The starting design was a 94-residue helical minibinder, modelled with its second helix lying against its target, a DUF2087 domain-containing protein from Eubacteriales.

Target sequence: MKKNDRYDDITIEEQKKTIAKYFDQFGNLKQFPAKEKEKIIILGEIAKNFPSGVHYNETEINCILKIIYYDYSYIRRLLIDYGFLERSDSGSEYWIKE

Starting design: SDEKLIELIEEVLELIGGKTKSEALRKPLLELLRRKFKKQFKEYKKVRDEEQKEEVLEEFEEFIKELNETIFGSDEELVDAIIKFKNKVKKILQ

A model of the two together, with the target as the first chain:
Amino acid sequence: MKKNDRYDDITIEEQKKTIAKYFDQFGNLKQFPAKEKEKIIILGEIAKNFPSGVHYNETEINCILKIIYYDYSYIRRLLIDYGFLERSDSGSEYWIKE
Amino acid sequence: SDEKLIELIEEVLELIGGKTKSEALRKPLLELLRRKFKKQFKEYKKVRDEEQKEEVLEEFEEFIKELNETIFGSDEELVDAIIKFKNKVKKILQ
């Protein structure tokens, strides 16, 4: 069910290939992809670093994202825009979308 | 020798965890750092050239320095721990 909601036509093999293409041997994201399917795969992989059921403030989100990519504010916005992460109206809290 | 490296990695992670005041951040931060440390040392062990080994250790040290500056305000205990960690790793993997 969850696989079909976001990745209906994305195979496990495509996910592995895309992850290997964009992450270096140290786990850093080298560049952010331009193709829509690849964006979804990479953002989904990044989102796995945040346990569900936990609420974070922006500083906490940024601490994790900084470890992954230098332009962490861009990634944070995309996680929201693509529906992996939710934000309170005030912007004081963030959490993984269930 | 791998046992000693794992032990040294866990010592640094324990110190970082103790300095991480946010309950929400501590676990995901340590898990992410543990994965990165293990990848760094996997690469270090593959390299036979001493110059390239030194580059891997310098990249590791630089990563932790940046982390310390951005998250912990350049905590002096972490600075000292990273220096000691680097020296111990060099002795073990000589």

Every structure and outcome described here reflects what a prediction model made of the interface, and none was measured in a laboratory.

Near the beginning of helix 2, binder S22 hydrogen-bonded to target E60, while binder A24 and P28 rested on target Y56 and P51, respectively. Binder L25, L29 and L32 covered a nonpolar patch formed by target C63, I64, I67 and I68, helped by binder F63, L67 and I71 from helix 3 and the loop after it. Farther along helix 2, binder R35 hydrogen-bonded to target N49, and binder K36 to target N28 and the F26 backbone. Binder K39, Q40 and E43 gathered around target F26.

Each candidate was built on, and compared with, the best design so far, called the template. The first carried P28L, and predicted binding was sharply reduced. The binder's proline had sat against target P51, whereas with leucine the binder could not be placed reliably at all. A longer, branched side chain may have been too much for this spot, although there were no dependable new contacts to confirm it.

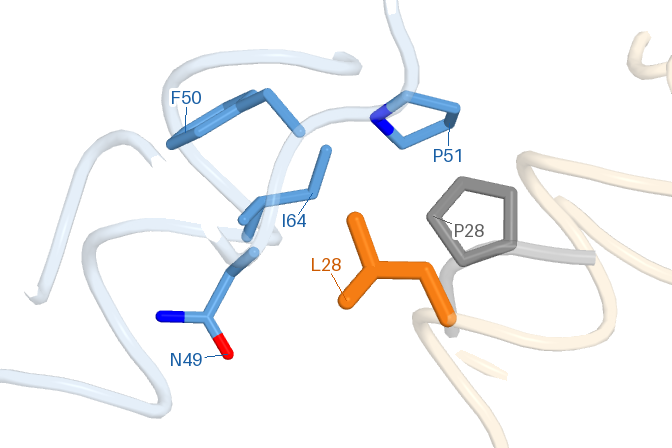
Binder edit P28L beside target N49, F50, P51 and I64, with the old side chain in gray, the new one in orange and target residues in blue. In every panel, a dashed line is a polar contact in that particular model; the text goes by what most predictions agree on, which may be fewer bonds.

R35H and Q40R, both in helix 2, together weakened the modelled interaction. Histidine, being shorter than arginine, did not keep the hydrogen bond to target N49. Binder R40 lay against target F26 as the glutamine had, but binder E43 lost touch with target Q25. The missing hydrogen bond was a plausible cause, though neither edit was tested alone.

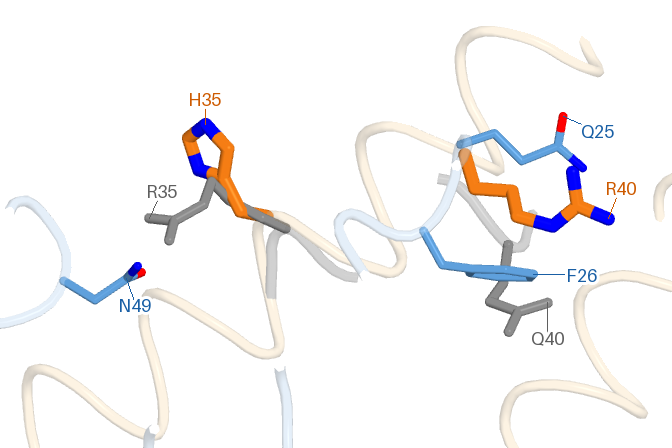
Binder edits R35H and Q40R with target Q25, F26 and N49.

The next candidate paired A24P with K39L, and predicted binding improved. Binder P24 kept the alanine's contact with target Y56 and added one with E60, while binder L39 took over the lysine's place on target F26. Proline can stiffen the start of a helix, and leucine offers an aromatic ring an uncharged, greasy partner, so either edit could have helped. Both were carried into the new template.

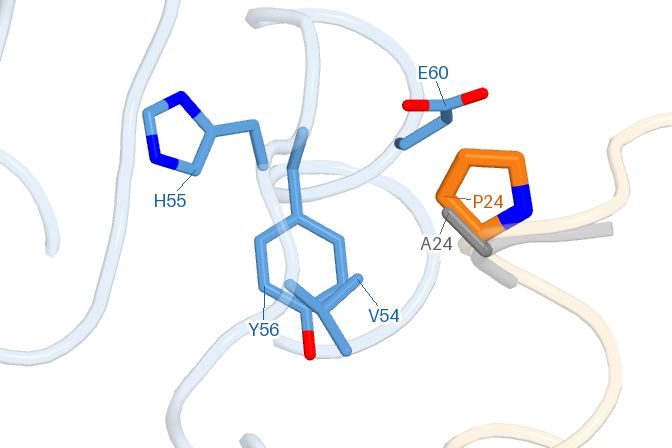
Binder edit A24P near target V54, H55, Y56 and E60.

With L29F, the modelled interaction got weaker. In helix 2, the leucine had touched only target I64, and phenylalanine reached C63 and I67 as well. Meanwhile, binder L33 came onto target I67 and binder L67 came off it. The ring probably disturbed neighbours that already fitted well, a reminder that touching more of the target need not mean fitting it better.

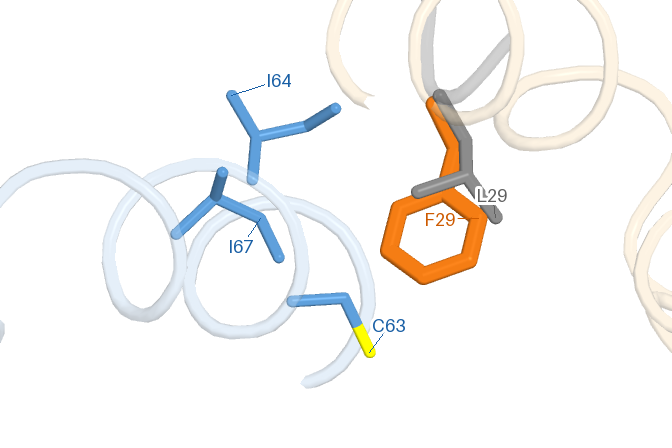
Binder edit L29F against target C63, I64 and I67.

Combining P24W in helix 2 with L67F in helix 3 greatly reduced predicted binding. In the template, binder P24 had met target Y56 and E60, and binder L67 had met target I67. The candidate gave no trustworthy arrangement of the two proteins. Both edits added aromatic bulk at occupied sites, so crowding was a reasonable guess, but the blame could not be divided.

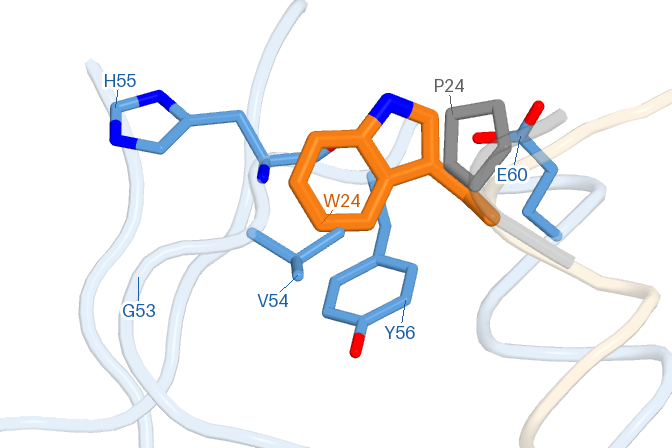
Binder edit P24W, with the candidate laid onto the template's pose, near target V54, H55, Y56 and E60.

A candidate with L39F in helix 2 and E59S in helix 3 had a much weaker modelled interaction. Binder F39 lay on target Q25 instead of F26, and binder S59 lacked even the glutamate's faint contact with F26. Elsewhere, binder E43, L25 and L67 lost their respective contacts with target F26, E60 and I67. Such scattered losses suggested that the pair had shifted the way the binder sat.

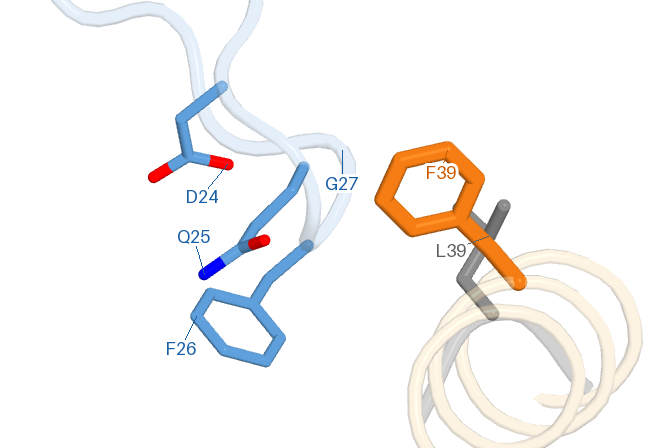
Binder edit L39F beside target D24, Q25, F26 and G27.

F63E and I71L left predicted binding essentially unchanged. In helix 3, binder F63 had leaned on target I67, whereas the glutamate only grazed target N28. In the following loop, binder L71 preserved the isoleucine's contact with target C63. The aromatic contact therefore seemed dispensable, at least in this pairing, and the template stayed as it was.

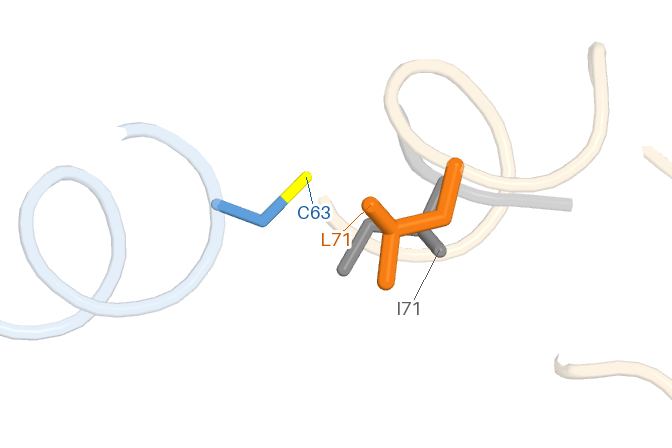
Binder edit I71L next to target C63.

The loop edit R48K made no appreciable difference to the modelled interaction. Neither arginine nor lysine made a lasting contact with the target, and the swap conserved the positive charge, so the interface had little to respond to. It was not kept.

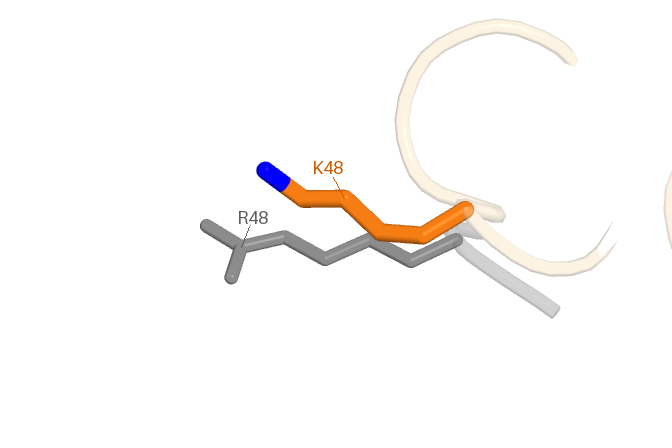
Binder edit R48K, with no target residue near enough to draw.

L25W came next, and the modelled interaction got stronger. This helix 2 leucine had lain across target E60, C63 and I64, and tryptophan held those contacts while extending to Y56. Binder V79, in helix 4, also settled onto target C63 and I67. Binder P24 drew away from target Y56 and E60, and binder K36 moved its hydrogen bond from the backbone of target F26 to that of G27. The broad indole ring appeared well suited to spanning the surface between the target's helix and its tyrosine. As the only edit, L25W could take the credit, and it joined the template.

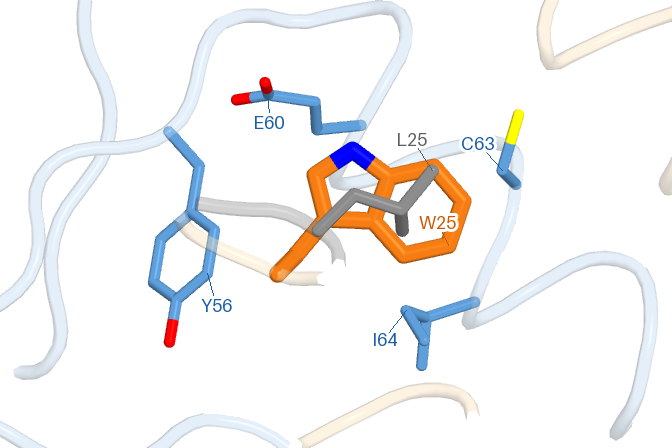
Binder edit L25W among target Y56, E60, C63 and I64.

On that template, P24F reduced predicted binding by a wide margin. The binder's proline by then only skimmed target V54, H55 and E60, and phenylalanine made firmer contact with V54, so the contacts alone did not explain the loss. Proline may have mattered for the shape of the helix's first turn, or a large ring may have fitted poorly here, which would also agree with the earlier candidate containing P24W.

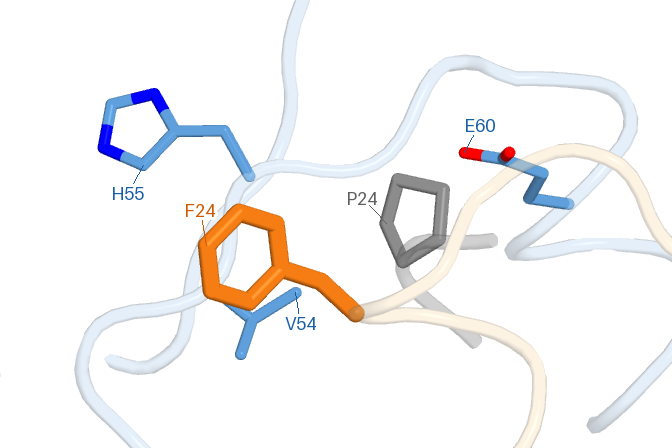
Binder edit P24F near target V54, H55 and E60.

When L33Y in helix 2 was combined with V79A in helix 4, the modelled interaction became far weaker. Binder L33 had touched target I67, and binder V79 both C63 and I67, but the candidate found no dependable placement. Tyrosine brought bulk and a hydroxyl to a nonpolar patch, while alanine took cover away from it. Either or both could have spoiled the fit.

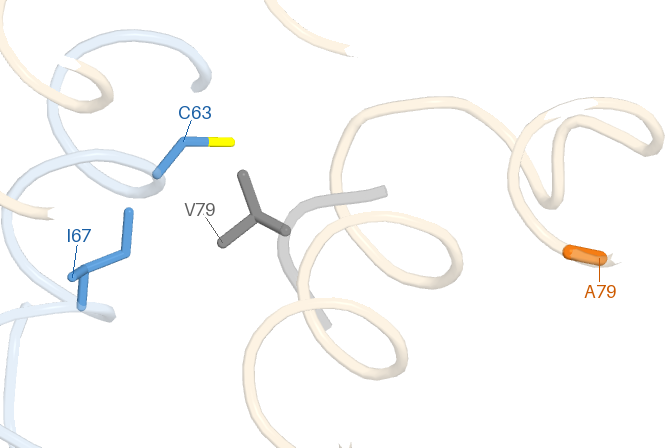
Binder edit V79A, with the candidate laid onto the template's pose, beside target C63 and I67.

K36F in helix 2 and K86L in helix 4 together improved predicted binding. Binder K36 had hydrogen-bonded to target N28 and the G27 backbone while touching I67. Phenylalanine gave up those bonds and lay against G27 and I67. Binder L86 just brushed target I67, where the lysine had made no persistent contact, and binder K90 supplied a new hydrogen bond to target N28. The pair may have given I67 more nonpolar surroundings without leaving N28 unpartnered. Their separate shares were unknown, and both entered the template.

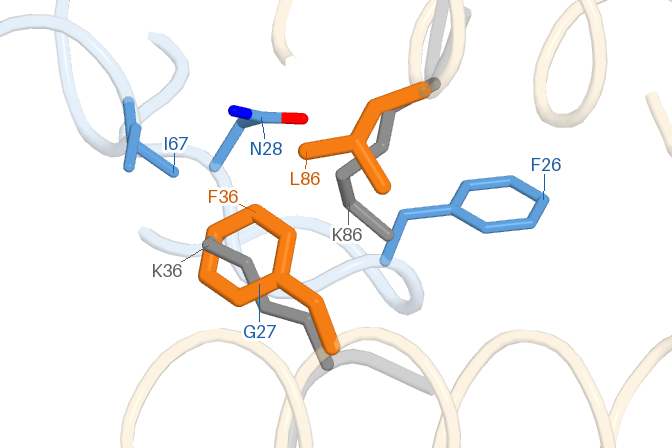
Binder edits K36F and K86L with target F26, G27, N28 and I67.

After K42E and V47A, predicted binding was about the same. Neither binder position, one in helix 2 and the other in the next loop, engaged the target consistently before or after. Binder L32 lost its contact with target I64 at no evident cost, and the edits were not retained.

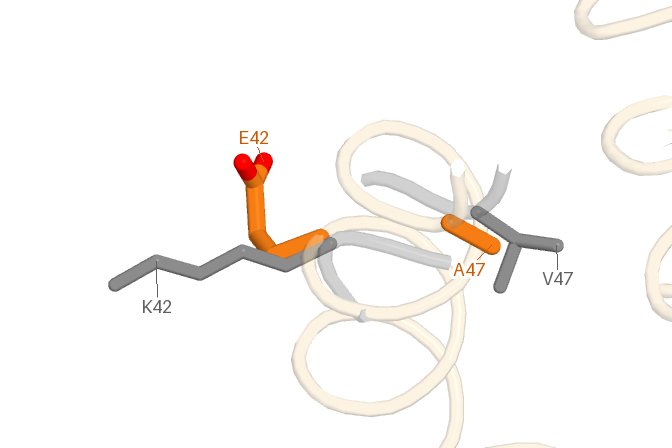
Binder edits K42E and V47A, with no target residue close enough to show.

The modelled interaction held steady with I6K in helix 1 and E61R in helix 3. These edits made the binder more positive, but neither the old nor the new side chains had a stable contact with the target. Charge at these positions seemed to matter little, and the template was kept.

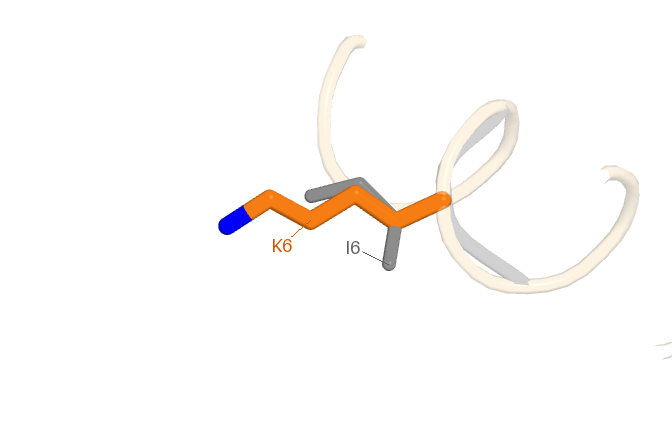
Binder edit I6K, with no target residue within drawing range.

L32S together with V79I reduced predicted binding severely. In the middle of helix 2, binder L32 had spanned target I64, I67 and I68, whereas serine left all of them and hydrogen-bonded to target N49. Binder I79 kept the valine's contacts with target C63 and I67. Binder L29 lost target I64, and binder P28 gained target V54. Uncovering the isoleucines in exchange for a polar contact was the likelier cause, though the extra bulk of I79 could not be ruled out.

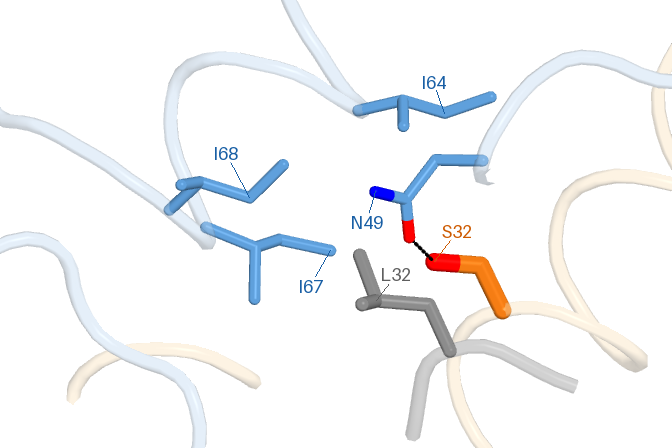
Binder edit L32S with target N49, I64, I67 and I68.

P28A left the modelled interaction much as it was. In place of the proline's contact with target P51, alanine made only glancing contacts with target N49, P51, Y56 and I64. Set beside P28L, which was tried on an earlier template, this suggested that compactness mattered more here than the proline ring itself. The edit was not adopted.

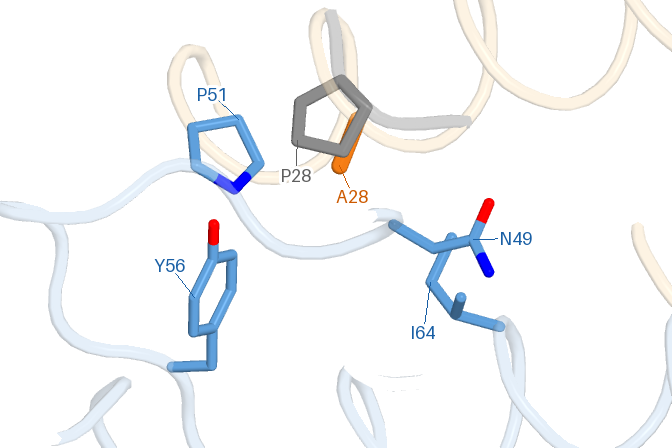
Binder edit P28A near target N49, P51, Y56 and I64.

The best design overall carried A24P, L25W, K36F, K39L and K86L. Its predicted binding was greatly improved over the start, and its interface was modelled with confidence.

Final design: SDEKLIELIEEVLELIGGKTKSEPWRKPLLELLRRFFKLQFKEYKKVRDEEQKEEVLEEFEEFIKELNETIFGSDEELVDAIIKFLNKVKKILQ

Helix 2 still ran along the target, with binder W25 on target E60, C63 and I64, although its contact with Y56 was no longer evident. Helix 4, rather than helix 3, now supplied the other side of the interface. Binder E76 touched target T59, binder V79 and I83 between them covered target C63, K66 and I67, and binder D80 formed a salt bridge with target K66. Binder K90 formed another with target D24, hydrogen-bonded to target N28 and joined binder L93 and Q94 around target F26.

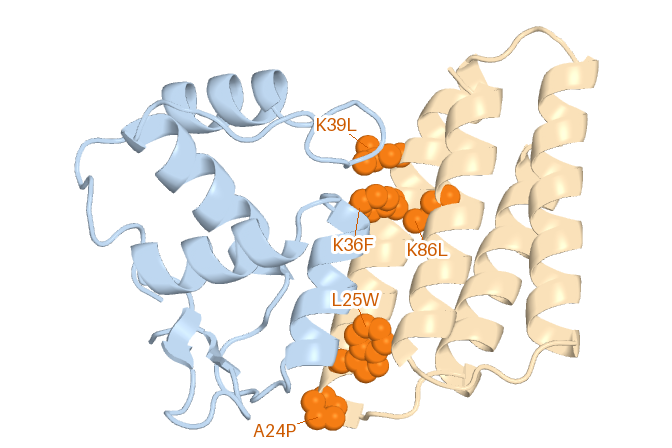
The whole final complex, with the target in pale blue, the binder in pale orange and side chains that differ from the start as orange spheres.

For this target, the predictions favored close nonpolar cover over C63, I64, I67 and I68. On the binder, that meant tryptophan at 25, the only edit shown to help by itself, along with leucines at 29 and 32 and aliphatic side chains at 79 and 83. Phenylalanine at 36 and leucine at 39 extended that cover to target G27 and F26, though each arrived with a second edit. Around it, the preferred model placed polar partners: binder S22 for target E60, R35 for target N49, D80 for target K66, and K90 for target D24 and N28.

The predictions also favored compact side chains at binder positions 24 and 28, and went against phenylalanine at 24 or 29 and leucine at 28. Paired edits gave less certain warnings against shortening R35, making 32 small and polar, putting aromatic rings at 33, 39 or 67, and resizing V79. Edits away from the interface brought no predicted gain, and extra bulk seemed to pay only where the target had room to receive it.